# Mutating a nanobody against a PII-like signaling protein

A histidine sat in a loop of the target, a PII-like signaling protein from Pseudomonas, offering a ring that can both hydrogen-bond and pack against a binder. No experiment stands behind the structures or binding outcomes described here; all were computed.

Target: MNGFQLTFFTEQSTNYQHLPLGEWLVDFAKRQGVLGATLVSGTEGLDHLGHLHTAHFLSGADHPVTVTISTDEIGCDRLLEALAKESFSLSHIKLPIEYGRVGQAKN

Starting nanobody: QVQLAESGGGLVQPGGSLRLSCSASGGDINEYSVGWYRQAPGKQRELVASIGVAGSDLTNYADSVKGRFTISRDNVEKRVYLEMNNLKPEDTAVYYCNAAWSRDEYWGQGTQVTVSS

Structure prediction before any mutation:
Amino acid sequence: MNGFQLTFFTEQSTNYQHLPLGEWLVDFAKRQGVLGATLVSGTEGLDHLGHLHTAHFLSGADHPVTVTISTDEIGCDRLLEALAKESFSLSHIKLPIEYGRVGQAKN
Amino acid sequence: QVQLAESGGGLVQPGGSLRLSCSASGGDINEYSVGWYRQAPGKQRELVASIGVAGSDLTNYADSVKGRFTISRDNVEKRVYLEMNNLKPEDTAVYYCNAAWSRDEYWGQGTQVTVSS
């Protein structure tokens, strides 16, 4: 099966509509019916503006957060079109993927 | 124009319970993320709890109210509630409903909650 993986970049302290943006994105993806979504907190990251985001004790606790969403081909366009109606601006990476299941159910 | 109305405030003894309600006129509250804020005299307004739009599972709570307060919505009645249990004197404040979508944001006029012996 062919589809896309979208990756969005934000921080733990970033909110949208009084909710953590990373959690908001996972919830939004769930409501759109995507194949799956994962939120990951990192310890250190460099953004496209050259800002270093770190969980180092002395620099505060603003962890980099990524949200990875897997979609089928139609679901990707639908998700991006729906997100375009929101007031935030997020950079994303879009990767073509092939997806499926492995293993078998008993009997 | 969307206008929000809060209700359910009042005077209650410590350990008591209240249920606040927020509704909208001129719009549909189901289309908005909703936050409950409170402001005590001499303090800044603070977020107490928030809930995503209708159909969302997302909620968030301030640490000071976790386990005591519950935010919820009724999509049929088009209301958002704040159930406040085990109330303490430090919960005394004016409570405000806030509805947000994209760049649109609306505030209610507030309802007084007083927790006193």

Numbering runs sequentially along each chain, not by an antibody scheme. The histidine, H18, belonged to the target's Y16–P20 loop. The site also included helical residues from E23 to R31, and a patch at K85, E86 and S87.

Initially, nanobody Y37, S50 and N98 hydrogen-bonded to H18, while S33 and A100 met Q17. In the nanobody's CDR2 loop, S56, D57 and L58 faced the helix, and in CDR3, S102 reached target S87. Each trial mutated the incumbent, the best nanobody so far, and was compared with it.

## Trial 1

S to D at position 33 with R to H at position 103 was predicted to be very harmful. In CDR1, S33 had hydrogen-bonded to target Q17, whereas R103 only grazed target S87. The variant could not be placed reliably, leaving either mutation suspect.

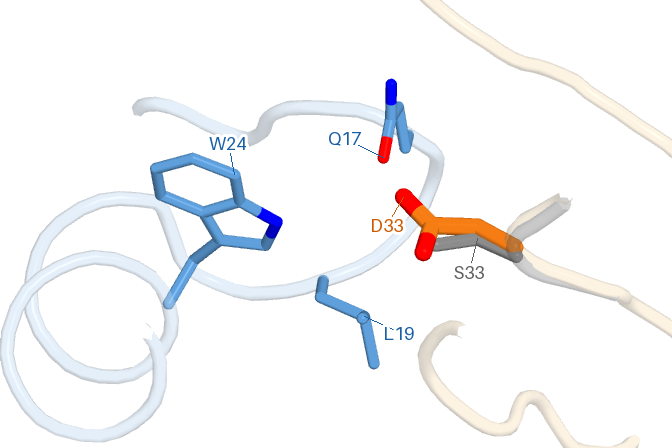
S to D at position 33 on the earlier pose, with the old side chain gray, the new one orange, and target Q17, L19 and W24 blue. The close-ups each come from a single predicted structure, whose polar contacts are dashed; some don't hold up in repeat predictions, and the text doesn't count them.

## Trial 2

With S to Q at position 33 and S to T at position 50, computed binding fell sharply. The serines had bonded to target Q17 and the H18 backbone. Both replacements were polar but larger, so crowding may explain why no dependable complex emerged.

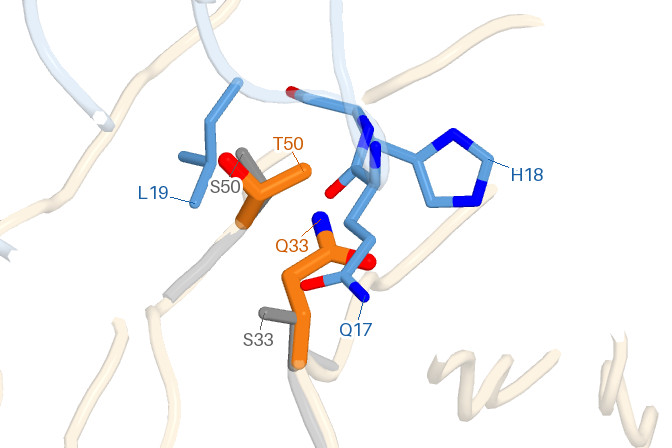
S to Q at position 33 and S to T at position 50 on the earlier pose, with target Q17, H18 and L19.

## Trial 3

S to W at position 50, G to W at position 52 and E to Y at position 105 scored far below the incumbent, with no credible pose. Two bulky indoles replaced tiny residues beside target H18 and L19, probably exceeding the available room. E105 had only brushed H18.

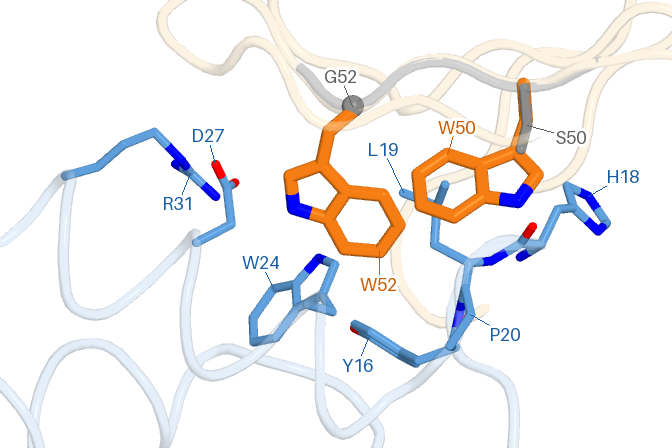
S to W at position 50 and G to W at position 52 on the earlier pose, near target H18, L19 and W24.

## Trial 4

S to L at position 33, S to D at position 50 and R to W at position 103 were predicted to impair binding severely. Leucine could not reproduce serine's hydrogen bond to target Q17, and aspartate could not donate one to the H18 backbone. Without a reliable pose, these explanations remained conjecture.

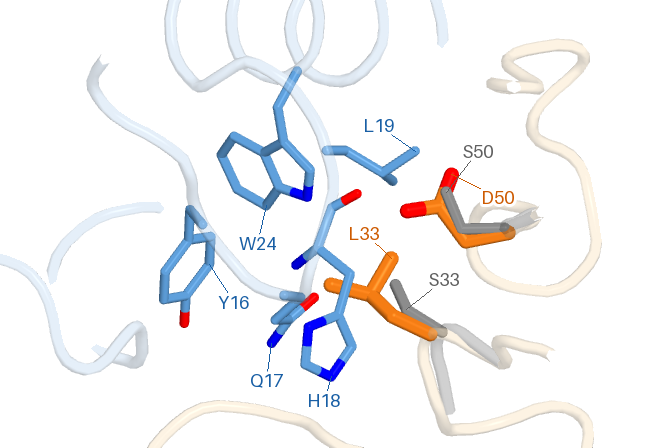
S to L at position 33 and S to D at position 50 on the earlier pose, near target Q17, H18 and L19.

## Trial 5

For V to R at position 53 with E to I at position 105, the predicted effect was strongly negative, and the pose was uncertain. The old residues had only skimmed target R31 and H18, respectively. An arginine beside R31 may have introduced charge repulsion.

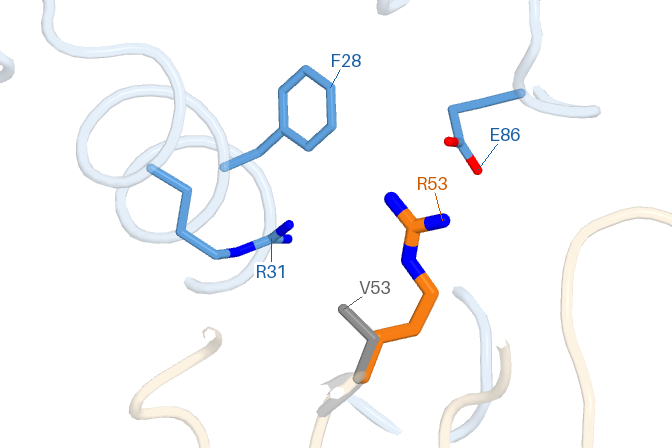
V to R at position 53 on the earlier pose, with target F28, R31 and E86.

## Trial 6

V to P at position 53 was predicted to improve binding and became the incumbent. Valine had grazed target R31; proline lightly met L19 and D27 too, and the nanobody repositioned. Its E31 backbone bonded to R31, S33 moved its bond to the Q17 backbone, and Y37 lost its bond to H18. With so little direct contact, proline may have acted by constraining CDR2.

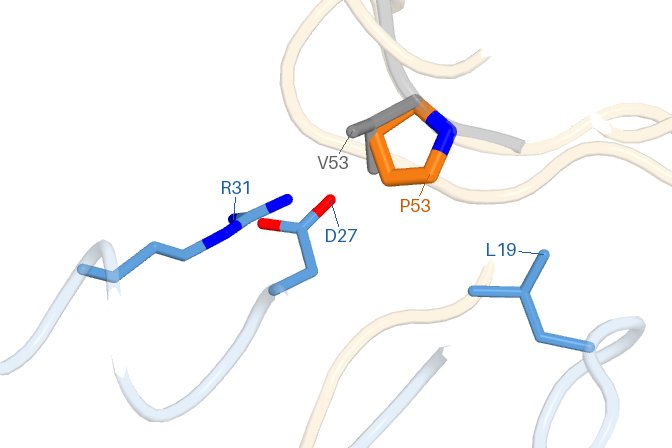
V to P at position 53, with the old binder laid onto the new pose beside target L19, D27 and R31.

## Trial 7

S to G at position 56 was predicted to be harmless, and the incumbent stayed. In this pose the serine only brushed target L19, so there was apparently little to lose. Glycine made no lasting contact, and new bonds from nanobody S33 and Y37 to H18 brought no net gain.

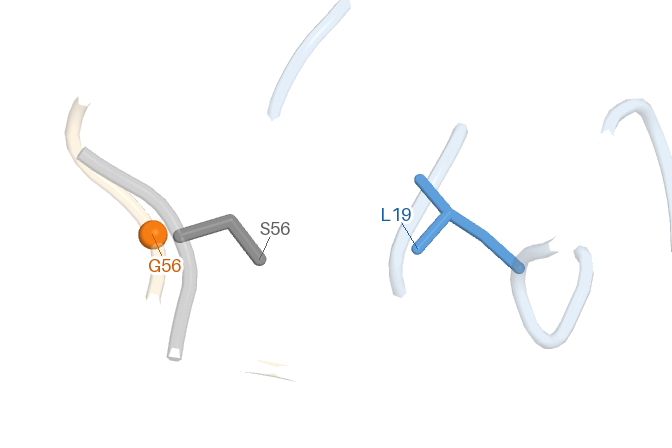
S to G at position 56, beside target L19.

## Trial 8

Computed binding went down with S to G at position 56, D to S at position 57 and N to S at position 98. G56 skimmed target D27 and K30, while neither residue at 57 engaged the target. S98 kept asparagine's bonding to H18 and added a backbone bond, but nanobody L58 and W101 lost their packing against L19. That loss may have outweighed the gain.

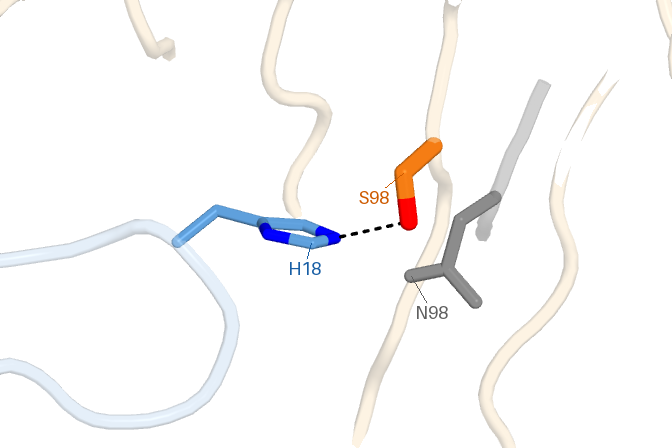
N to S at position 98, beside target H18.

## Trial 9

D to Y at position 57, N to S at position 98 and W to R at position 101 scored above the incumbent and were carried forward. The nanobody settled differently. Y57 lay against target D27 and K30 and bonded to D27 through its backbone, where aspartate had been idle. S98 again added a backbone bond to H18, and nanobody Y37 and S56 regained bonds to H18 and D27.

R101 merely grazed Q17, surrendering tryptophan's broad contact with L19 and the helix. The new arrangement apparently compensated, though no single mutation could be credited.

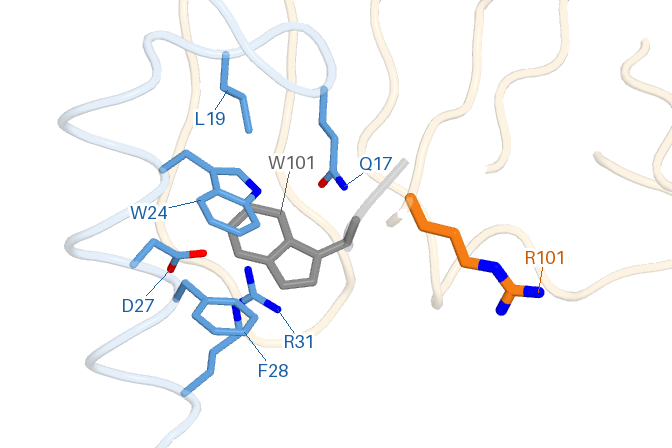
W to R at position 101, with target Q17, L19, W24, D27, F28 and R31.

## Trial 10

A to Y at position 100 with R to S at position 103 sent computed binding steeply down. Tyrosine met target Q17 and H18 as alanine had, and position 103 remained peripheral, near K85 and S87. However, nanobody S98 lost its backbone bond to H18 and N60 left target P20, suggesting that the ring disturbed the fit around the loop.

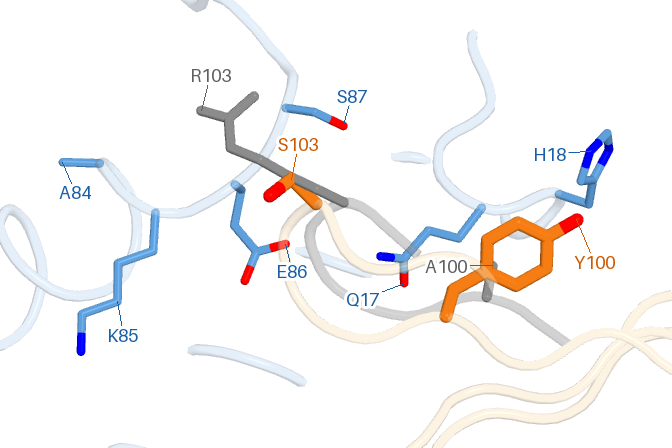
A to Y at position 100 and R to S at position 103, with target Q17, H18 and A84 through S87.

## Trial 11

L to Y at position 58 was predicted to be very harmful on its own, leaving no trustworthy pose. Leucine had nestled against target L19, E23 and D27, between loop and helix. A longer, rigid aromatic side chain probably did not fit there.

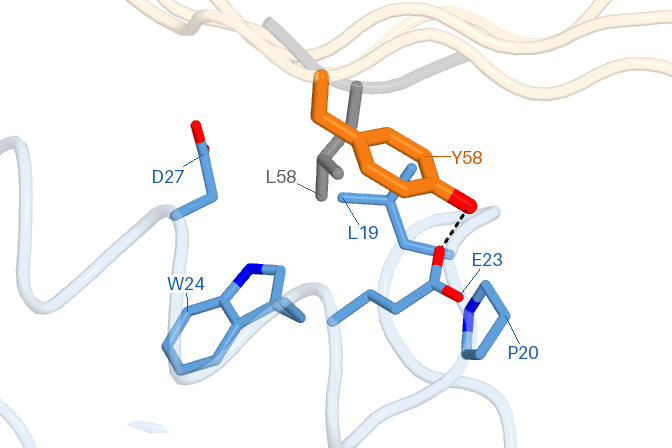
L to Y at position 58, with target L19, P20, E23, W24 and D27.

## Trial 12

With S to N at position 33 and S to Y at position 102, computed binding went up, and both entered the incumbent. Serine 33 had simply rested against target Q17; the asparagine amide bonded to Q17 and W24 and also contacted L19. Y102 exchanged serine's hydrogen bond to E86 for packing along K85 and E86. Its backbone still bonded to S87, with Q17 replacing Y16 as its other partner. Either mutation could have supplied the gain.

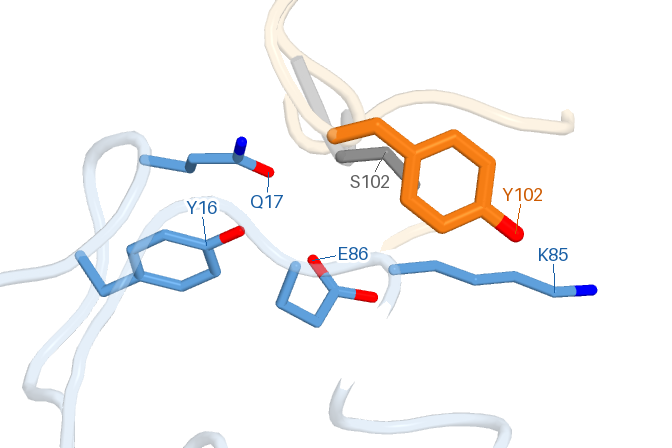
S to Y at position 102, with target Y16, Q17, K85 and E86.

## Trial 13

The predicted effect of G to F at position 52 with S to T at position 56 was strongly negative, and no pose was convincing. Glycine had lain just within reach of target L19, so a phenyl ring may have collided there. Threonine's added methyl could also have upset the bond from S56 to target D27.

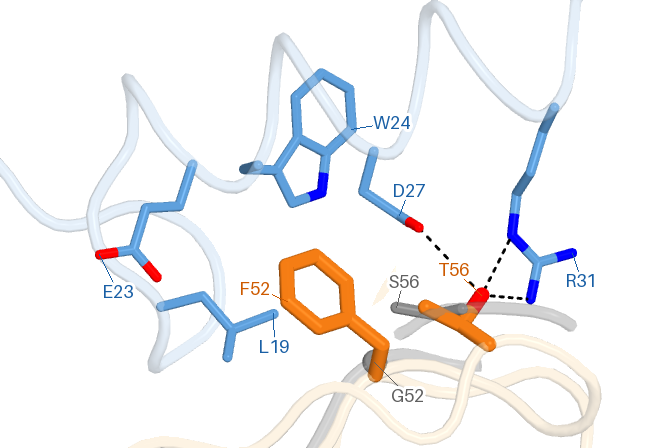
G to F at position 52 and S to T at position 56, near target L19, W24 and D27.

## Trial 14

A to G at position 100 was predicted to impair binding. Alanine had pressed against target Q17, whereas glycine only brushed Q17 and H18. Nanobody N33 lost its bond to Q17 and S98 its backbone bond to H18, although R101 gained a backbone bond to Q17. The methyl group seemed to steady this region.

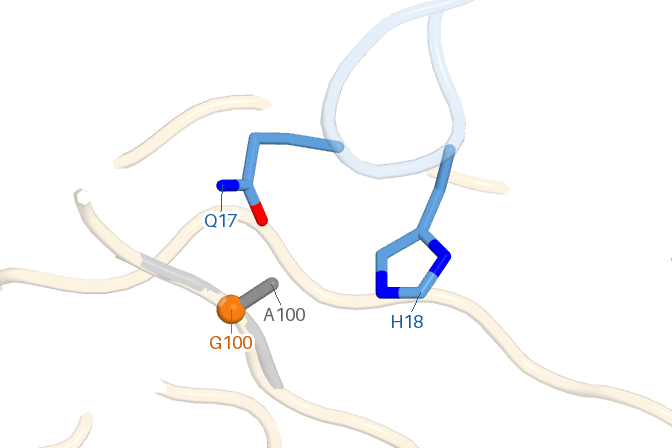
A to G at position 100, beside target Q17 and H18.

## Trial 15

Y to D at position 57 with Y to G at position 102 scored far below the incumbent. D57 formed a salt bridge with target K30 but gave up tyrosine's packing and its backbone bond to D27. G102 kept the backbone bonds but no longer covered K85 and E86, and nanobody N33 lost its bond to W24. The ion pair apparently could not repay these losses.

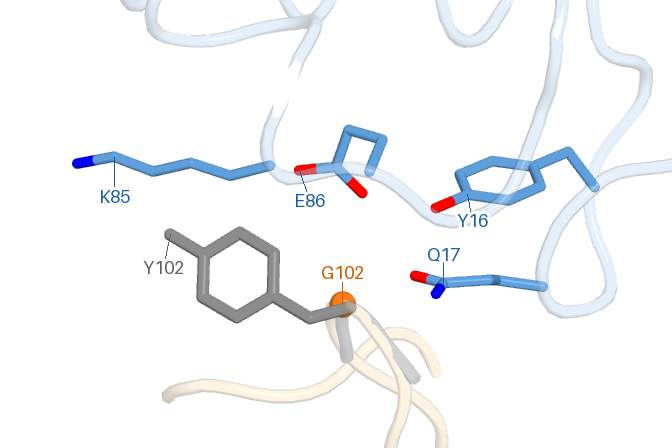
Y to G at position 102, with target Y16, Q17, K85 and E86.

## Trial 16

S to N at position 98 with R to W at position 101 was predicted to be very harmful, and the complex became uncertain. S98 had bonded closely to target H18, while R101 hardly met Q17. Both replacements had been tolerated in the starting nanobody, so their effect apparently depended on the surrounding residues.

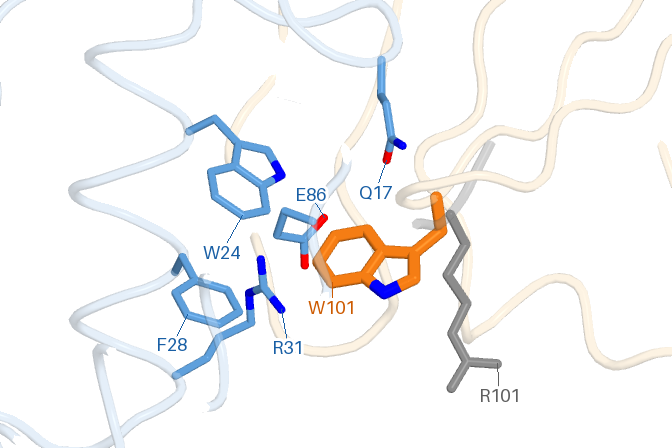
R to W at position 101 on the earlier pose, near target Q17, W24, F28 and R31.

## Trial 17

Computed binding dropped greatly with G to S at position 35, S to F at position 50 and Y to H at position 102. G35 had bordered target H18, S50 had bonded to its backbone, and Y102 had covered K85 and E86. Crowding at H18 was plausible, but there was no reliable pose to confirm it.

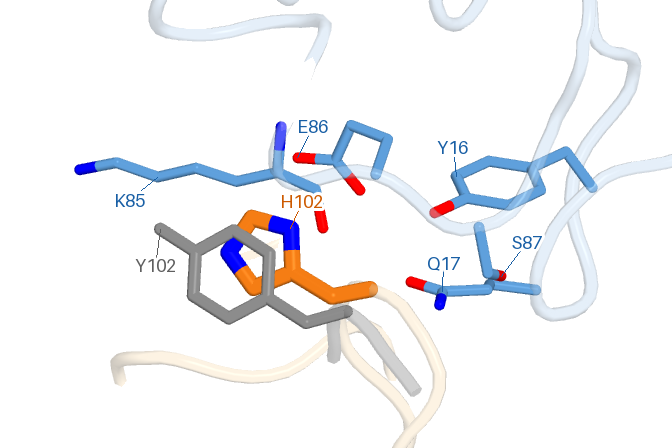
Y to H at position 102 on the earlier pose, near target Q17, K85, E86 and S87.

## Trial 18

S to I at position 56 with L to F at position 58 was predicted to impair binding severely, with no settled pose. Isoleucine lacked the hydroxyl that had bonded to target D27. Phenylalanine placed a ring where leucine had fitted among L19, E23, W24 and D27, echoing trial 11.

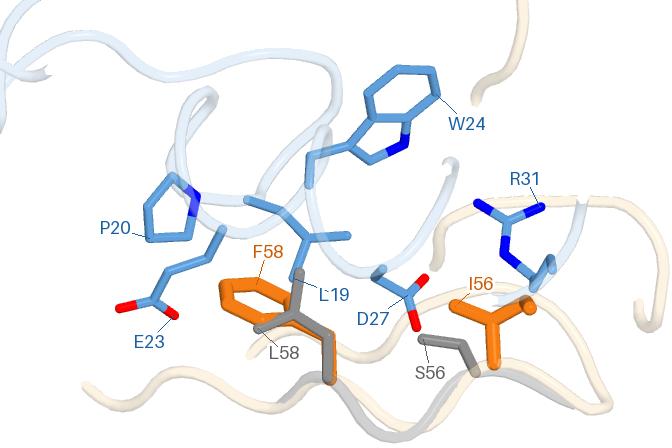
L to F at position 58 and S to I at position 56 on the earlier pose, near target L19, E23, W24 and D27.

## Trial 19

N to Y at position 33, A to K at position 100 and Y to D at position 102 scored far below the incumbent. Y33 bonded to target W24 and R31 but no longer to Q17. K100 contacted Q17 and H18, where alanine had met Q17. D102 lost the ring's packing and the backbone bond to S87, and its negative charge near E86 was probably unfavorable.

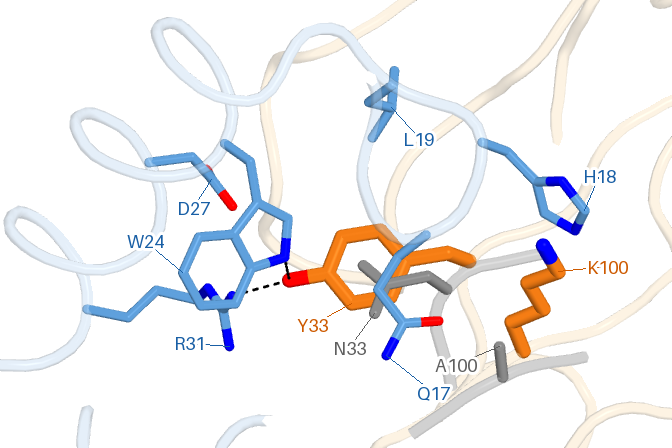
N to Y at position 33 and A to K at position 100, near target Q17, H18, W24 and R31.

## What the predictions favored

The best design came from trial 12 and carried N33, P53, Y57, S98, R101 and Y102. Its predicted binding was far better than the starting nanobody's, although its modelled interface was only moderately certain.

Final nanobody: QVQLAESGGGLVQPGGSLRLSCSASGGDINEYNVGWYRQAPGKQRELVASIGPAGSYLTNYADSVKGRFTISRDNVEKRVYLEMNNLKPEDTAVYYCSAARYRDEYWGQGTQVTVSS

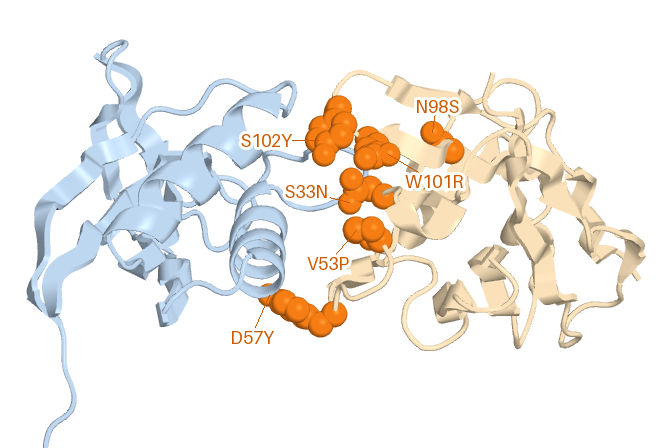
The final complex, with the target pale blue, the binder pale orange, and side chains that differ from the start as orange spheres.

At the target's loop, the predictions favored compact polar partners: nanobody S50 and S98, joined by framework Y37, around H18, and N33 bridging Q17 and W24. Alanine at position 100 supplied close packing against Q17.

Along the helix, they favored proline at 53 near R31, a serine hydroxyl at 56 for D27, and leucine at 58 between L19 and W24. Tyrosines at 57 and 102 covered the D27/K30 and K85/E86 surfaces while their backbones made hydrogen bonds. Support for N33, Y57, S98 and Y102 came only from combined mutations.

The clearest substitutions to avoid were tyrosine at 58 and glycine at 100, each predicted to be harmful alone. Combined mutations also argued, less directly, against replacing S50, adding bulk at 52 or 100, and putting an acid at 102 beside target E86.